Client: The target is bacillithiol system protein YtxJ from Bacillaceae: MDAVVIQTREEFEQLSNQYQNFILFKHSLTCPISAEAKREFDLFCKETDTPVFILYVQKARDLSNEIAFLYSVKHESPQILIFKNNQVIWSDSHSNIKHDLITRQVEQTLK

The starting nanobody, numbered sequentially, is: QVQLQESGGGLVQAGGSLRLSCAASGNTSSIKDMGWYRQAPGKEREFVAAILGGGSTLYADSVKGRFTISRDNAKNTVYLQMNSLKPEDTAVYYCASGRGKYWGQGTQVTVSS

This is the structural model for those sequences.
């Protein structure tokens, strides 16, 4: 499944109203660690049926910060978040973002 | 069970400063994060600033460097120091907590040119 890019609060509100379960990846375009994490996220996206979304921190900074406030999750980039029923139930960041770990967490929390 | 009360709004000339306060009362032990939103006439509400339970602060790009959020934990009060105010900052400012569950009634800030 290809990740859908979001940038605005309106876009995030639409997806959060439409999907009870989804995954958001916060990507930093200028960070090598984020480039590695993006590759792992893309591998995961190829094999999932869970809705997947991405924001680019440089282009969506206000949205990224607002999500951190609304869901009480410290902002990181790169960062991956699993949403279930309007809550972040799991997150990880930096070099910990691996496709096999994401797959296990989705199985444990969403399935 | 949480009440939020904003104060400190008013009329100020461009380039001036105001300090907003948000006092939380009731079952305040359940709230960790507090933040500010604003809504100008004819516009959607927008995020301004927040302070998280661990002390981290977040700012919208339009206010970064001009606004400072701080907290007095003993008083359960959050402050928004607004410096170098511009007419574009004119809005009703709302305090929020509880992941958007609790909102104040708002305080008007008007910046004249």
């Amino acid at each position: 499944m290809d990740a859908v890019v979001i940038q605005t609060r309106e876009e995030f509100e639409q997806l959060s109203n439409q999907y009870q379960n989804f995954i958001l990846f916060k990507h930093s375009l200028t960070c090598p660690i984020s480039a590695e994490a993006k590759r792992e996220f893309d591998l995961f996206c190829k094999e999932t049926d869970t809705p997947v979304f991405i924001l680019y921190v440089q282009k969506a900074r206000d949205l990224s910060n607002e999500i951190a406030f609304l869901y009480s999750v410290k902002h990181e980039s790169p960062q991956i978040l699993i949403f279930k029923n309007n809550q972040v139930i799991w997150s990880d960041s930096h070099s910990n973002i691996k496709h096999d770990l994401i797959t296990r967490q989705v199985e444990q929390t969403l399935k | 069970q949480v009440q939020l009360q904003e104060s400190g709004g008013g009329l100020v000339q461009a380039g001036g400063s105001l300090r907003l306060s948000c006092a939380a009362s009731g079952n305040t032990s359940s709230i960790k994060d507090m933040g500010w939103y604003r809504q100008a006439p004819g516009k959607e509400r927008e995020f301004v600033a927040a302070i998280l339970g661990g002390g981290s602060t977040l700012y919208a790009d339009s206010v970064k460097g001009r606004f400072t959020i701080s907290r007095d934990n003993a008083k359960n009060t959050v402050y928004l120091q607004m410096n170098s105010l511009k007419p574009e900052d004119t809005a009703v400012y709302y305090c929020a907590s509880g992941r958007g569950k609790y909102w104040g009634q708002g305080t008007q800030v008007t910046v004249s040119s």

Consultant: All structures and effects on binding here are a model's predictions, plausible guesses rather than measurements.

Client: Could L52F, in the binder's CDR2, tighten its hold on the target?

Consultant: No, the predicted hold is looser. L52 rests against the target's helical residue F69, and with phenylalanine the model cannot place the binder reliably. The larger ring may crowd that spot. The starting design remains our reference, the best so far.

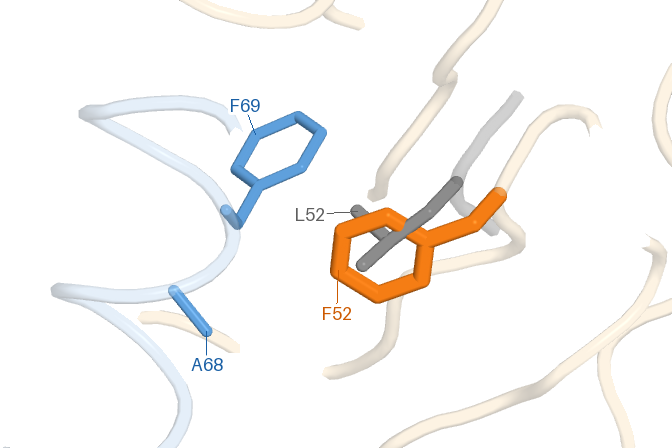
L52F near the target's A68 and F69, with the old side chain gray, the new one orange and target residues blue. Throughout, dashed lines are the polar contacts of just the one model drawn; the discussion ignores those that don't recur across predictions.

Client: What is the expected effect of S56Y, also in CDR2?

Consultant: It is expected to enhance binding. The serine makes no lasting contact, whereas tyrosine reaches K74 in a target loop, probably laying its ring along the lysine's hydrocarbon stretch. The binder's D33 also gains packing against the target's S72. S56Y joins the reference.

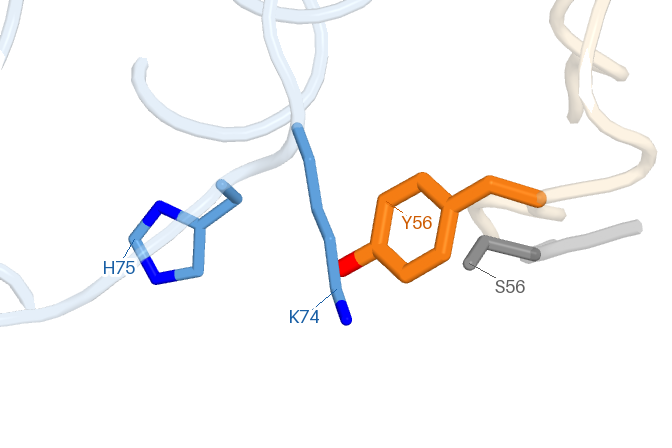
S56Y with the target's K74 and H75.

Client: Does combining G35N in CDR1 with Y56N hurt or help?

Consultant: It hurts badly in the prediction. G35 grazes the target's F69 and Y56 leans on its K74, but the double mutant has no dependable binding arrangement. This step alone cannot apportion the blame, and we keep neither mutation.

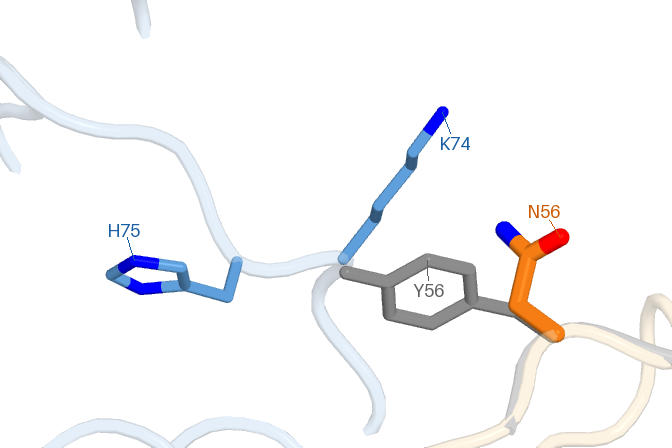
Y56N, overlaid on the reference's pose, with the target's K74 and H75.

Client: Is G35N alone a poorer binder than the reference?

Consultant: Yes, it is predicted to be far poorer, again with no clear placement. So G35N is enough to account for the previous loss. Glycine has no side chain, and I infer that this leaves room for the target's F69.

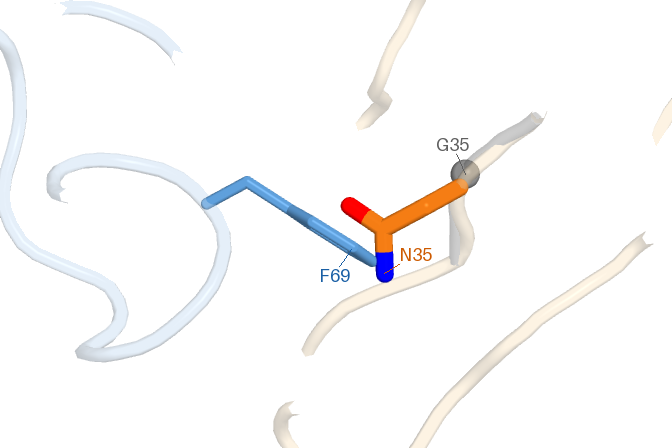
G35N, overlaid on the reference's pose, with the target's F69.

Client: Could G35Y give a tighter hold?

Consultant: No, the modelled hold is much looser, and the docking is uncertain. An aromatic ring might seem a natural partner for the target's F69, but it fares as badly as the small amide, which suggests a lack of space. G35 stays.

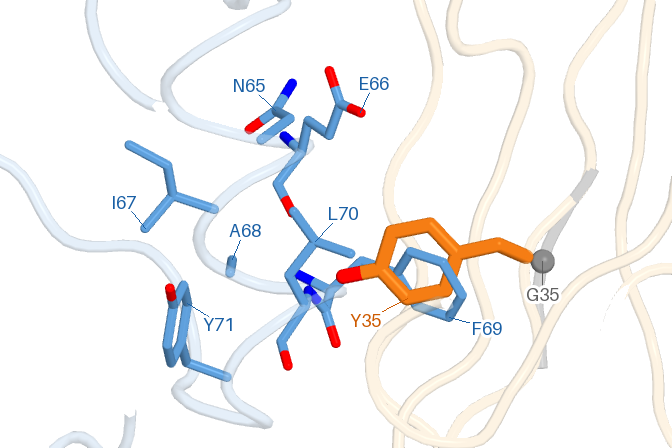
G35Y, overlaid on the reference's pose, with target residues N65 through Y71.

Client: Briefly, what should I expect from D33N in CDR1 together with R99Q in CDR3?

Consultant: Binding is expected to improve. Like the aspartate, N33 touches the target's F69 and hydrogen-bonds to its S72, but it adds a hydrogen bond to the F69 backbone. An amide can donate to a backbone carbonyl, which a charged carboxylate cannot. Q99 keeps the arginine's packing on the target's L70 and its hydrogen bond to the N86 backbone. The new bond is a plausible cause, but neither mutation is isolated. Both enter the reference.

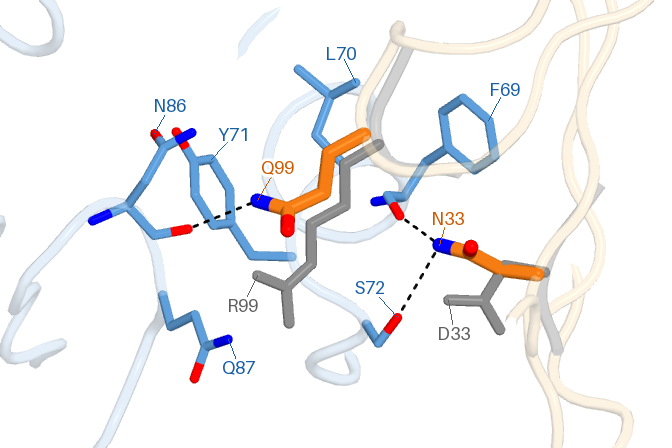
D33N and R99Q with the target's F69, L70, S72 and N86.

Client: Say whether N33L hurts or helps.

Consultant: It is predicted to hurt greatly, leaving no trustworthy pose. Leucine is close to asparagine in size but cannot make its hydrogen bonds to the target's S72 and F69 backbone. Those polar links probably help position the binder, so N33 stays.

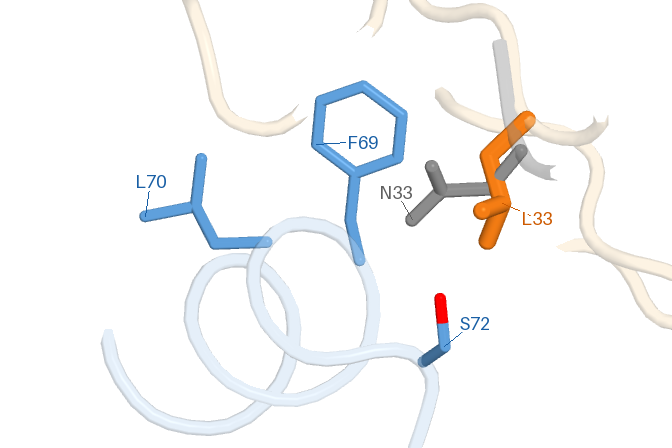
N33L with the target's F69, L70 and S72.

Client: Does L58R, in CDR2, make a poorer binder than the reference?

Consultant: Yes, a far poorer one by prediction. L58 lies against N65, A68 and F69 on the target's helix, while the arginine variant finds no convincing fit. A charge may be hard to accommodate against this uncharged patch. We discard it.

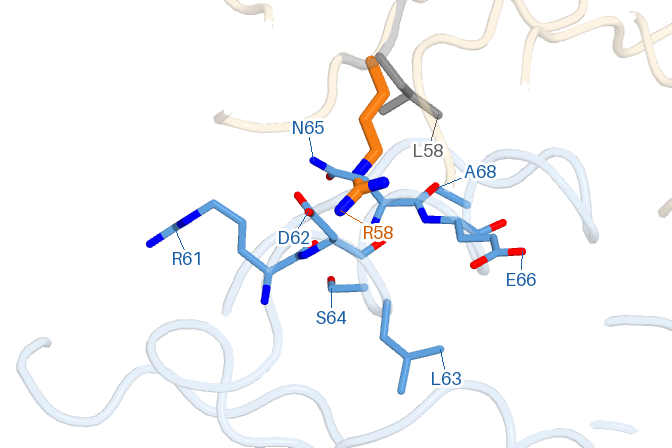
L58R, overlaid on the reference's pose, with the target's R61, D62, N65, E66 and A68.

Client: Could N33Y with Y56W tighten the hold?

Consultant: No, the computed hold is much looser, with no reliable pose. The mutations replace the binder's amide that bonds to the target's F69 and S72, and enlarge the ring beside its K74. Given the leucine result I suspect position 33, but tryptophan's own effect is unknown. Neither is kept.

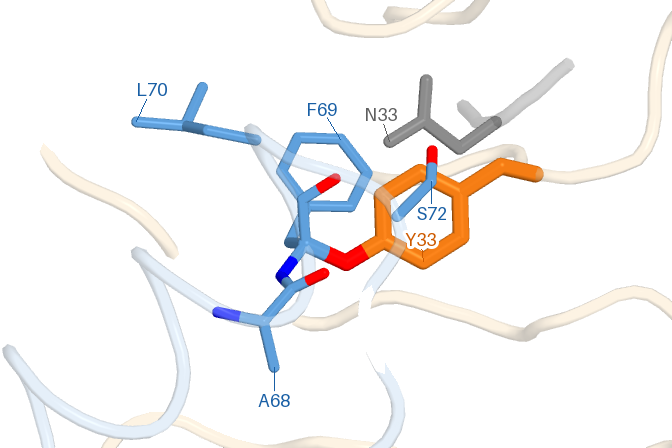
N33Y with the target's A68, F69, L70 and S72.

Client: What effect is expected from L58Y?

Consultant: It is expected to enhance binding greatly. Tyrosine keeps the leucine's contacts with the target's N65 and A68, gives up F69, and reaches H75, both packing against it and hydrogen-bonding to its backbone. The ring and hydroxyl thus span the target's helix and the following loop, which probably explains the gain. Elsewhere, the binder's L52 eases away from F69, and its R45 no longer has its charge close to the target's like-charged R9. L58Y joins the reference.

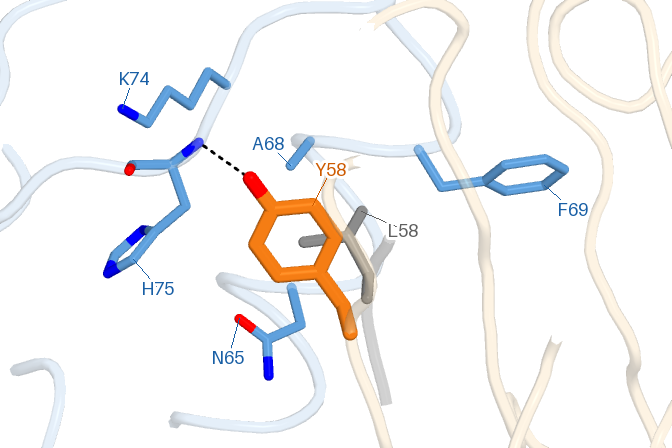
L58Y with the target's N65, A68, F69, K74 and H75.

Client: On this reference, does L52F hurt or help?

Consultant: It hurts, according to the model. L52 now only brushes the target, while phenylalanine presses on its A68, F69, S72 and V73, and the binder's Y56 gains a hydrogen bond to K74. However, the binder's Y58 loses contact with A68. The added bulk may disturb a better-placed neighbor, so more contact need not mean improvement. L52 stays.

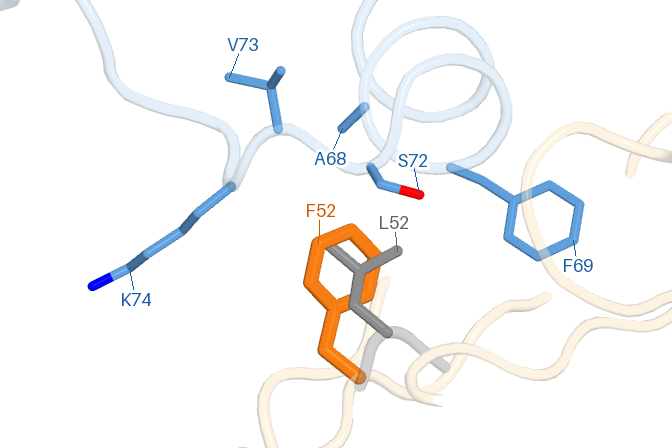
L52F with the target's A68, F69, S72, V73 and K74.

Client: Is G98A, in CDR3, a poorer binder than the reference?

Consultant: No, it is predicted to be about equivalent. Neither glycine nor alanine steadily touches the target. A salt bridge appears between the binder's D61 and the target's R61, without evident benefit. The reference is unchanged.

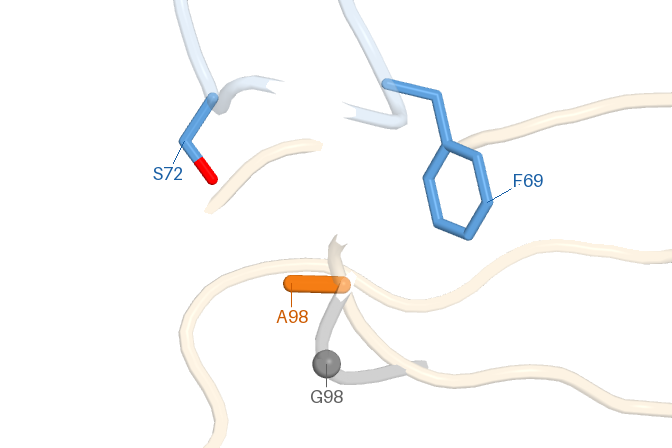
G98A with the target's F69 and S72.

Client: Could Y56R give the binder a firmer grip?

Consultant: No, the predicted grip is weaker. Arginine still lies against the target's K74, but brings a positive charge next to another. Repulsion is the likely cost, which the neutral tyrosine avoids. We keep Y56.

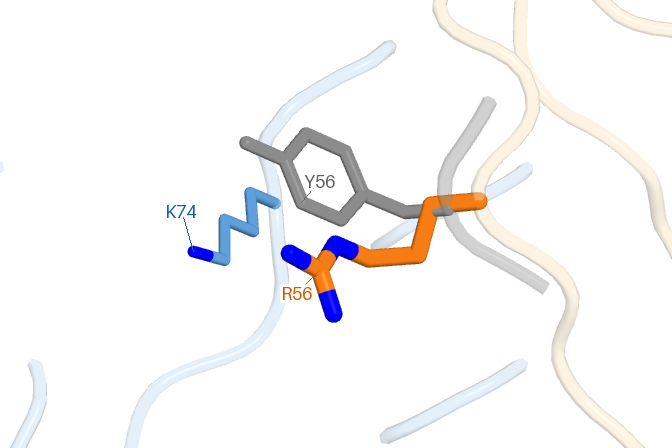
Y56R with the target's K74.

Client: In short, what do you expect from Y58L with Y59F, both in CDR2?

Consultant: They are expected to diminish binding. Leucine returns to the target's F69 but gives up the packing and hydrogen bond at H75. F59 keeps the tyrosine's hydrogen bond to the target's N65, which uses the binder's backbone. The binder's L52 and Q99 also pick up the target's F69 and Y71, respectively. Undoing L58Y probably explains the loss, though Y59F is not tested alone. Neither is adopted.

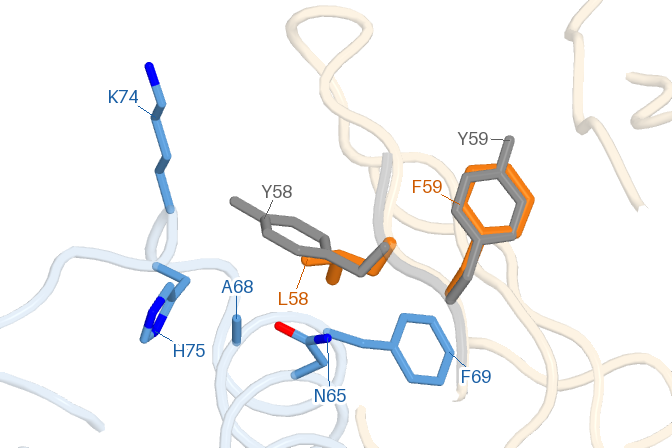
Y58L and Y59F with the target's N65, A68, F69, K74 and H75.

Client: Would Y58S hurt or help?

Consultant: The prediction is that it hurts. Serine touches only the target's N65, losing A68 and H75. It has a hydroxyl, but apparently lacks the reach to use it as tyrosine does. The binder's Y56 picks up contact with H75, yet that does not compensate, and Y58 stays.

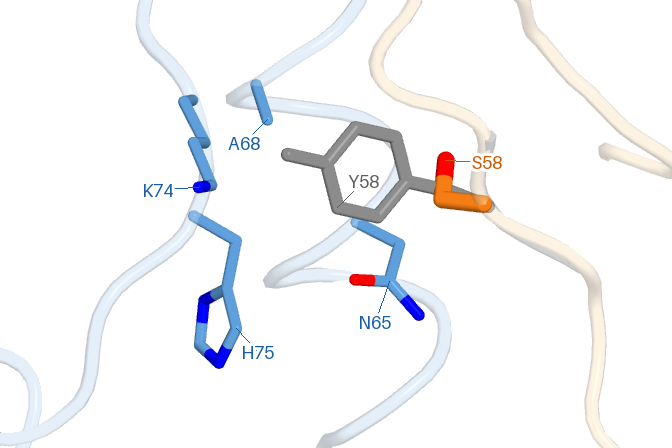
Y58S with the target's N65, A68, K74 and H75.

Client: Is the CDR3 variant G100L a poorer binder than the reference?

Consultant: No, the two are about equal in the model. Glycine skims the target's L70, whereas leucine settles against both F69 and L70. The binder's Q99 meanwhile trades its packing on L70 for a hydrogen bond between their backbones. These changes may offset each other, and the mutation is not carried forward.

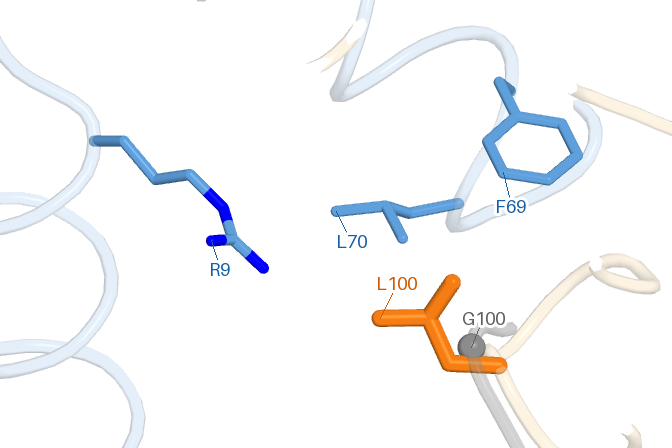
G100L with the target's R9, F69 and L70.

Client: Could Y58D tighten the hold?

Consultant: No, the predicted hold is far looser. Like serine, aspartate retains only the target's N65, but the loss is larger, even though the salt bridge from the binder's D61 to the target's R61 appears. Contacts alone do not explain the difference. Together with the arginine result, it suggests that either charge is costly here. Y58 stays.

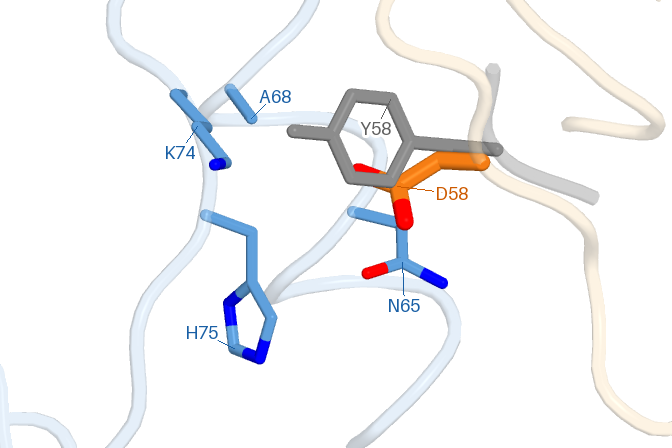
Y58D with the target's N65, A68, K74 and H75.

Client: What is the expected effect of L52F with Y58L?

Consultant: The pair is expected to diminish binding. F52 again presses on the target's A68, F69, S72 and V73, but L58 touches only N65, and the binder's F47 loses its own contact with N65. Contact gained at position 52 does not seem to replace the tyrosine's link to the target's H75. The reference stands.

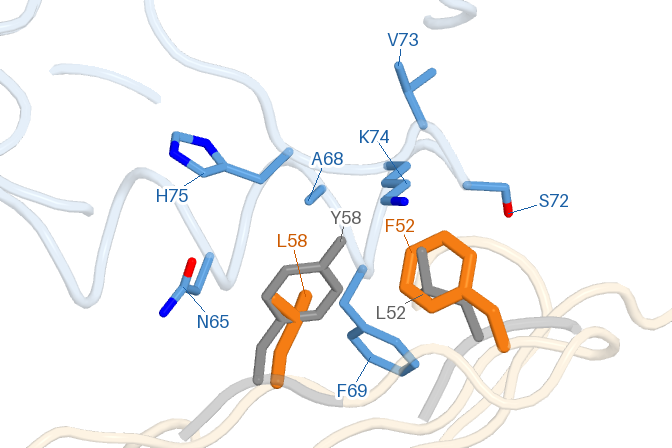
L52F and Y58L with the target's N65, A68, F69, S72, V73, K74 and H75.

Client: Which design is best overall?

Consultant: The one carrying D33N, S56Y, L58Y and R99Q. It is predicted to bind far better than the start, with a confidently modelled interface.

Its sequence is: QVQLQESGGGLVQAGGSLRLSCAASGNTSSIKNMGWYRQAPGKEREFVAAILGGGYTYYADSVKGRFTISRDNAKNTVYLQMNSLKPEDTAVYYCASGQGKYWGQGTQVTVSS

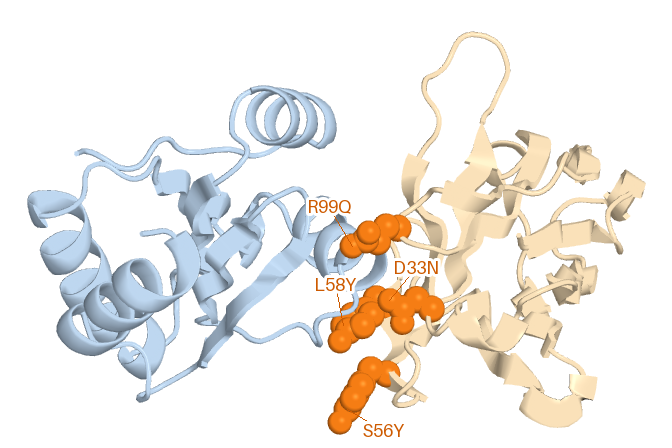
The final complex, with the target pale blue, the binder pale orange and side chains that differ from the start as orange spheres.

Client: So what does this target want from a binder?

Consultant: The predictions favor covering the target's helix around F69 and reaching into the loop from S72 to H75. The binder's N33, Y37, F47 and A50 surround F69, and its Q99 rests on L70. Its Y37 also hydrogen-bonds to the target's E66, while the backbones of R45, Y59 and D61 bond to the target's R9, N65 and D62, respectively. Apart from N33, these roles rest mainly on modelled contacts, since none of the other positions is varied alone.

The clearest preference is for tyrosine at binder position 58, long enough to pack across the target's N65 and A68 and bond to the H75 backbone. Position 56 favors a neutral aromatic ring against the target's K74, and position 33 a small polar side chain, with asparagine able to bond to both S72 and the F69 backbone.

The predictions argue against adding a side chain at binder position 35, enlarging L52 to phenylalanine, removing the hydrogen-bonding group at 33, putting a positive charge at 56, or using a short or charged residue at 58. Alanine at 98 and leucine at 100 are tolerated, but bring no predicted gain.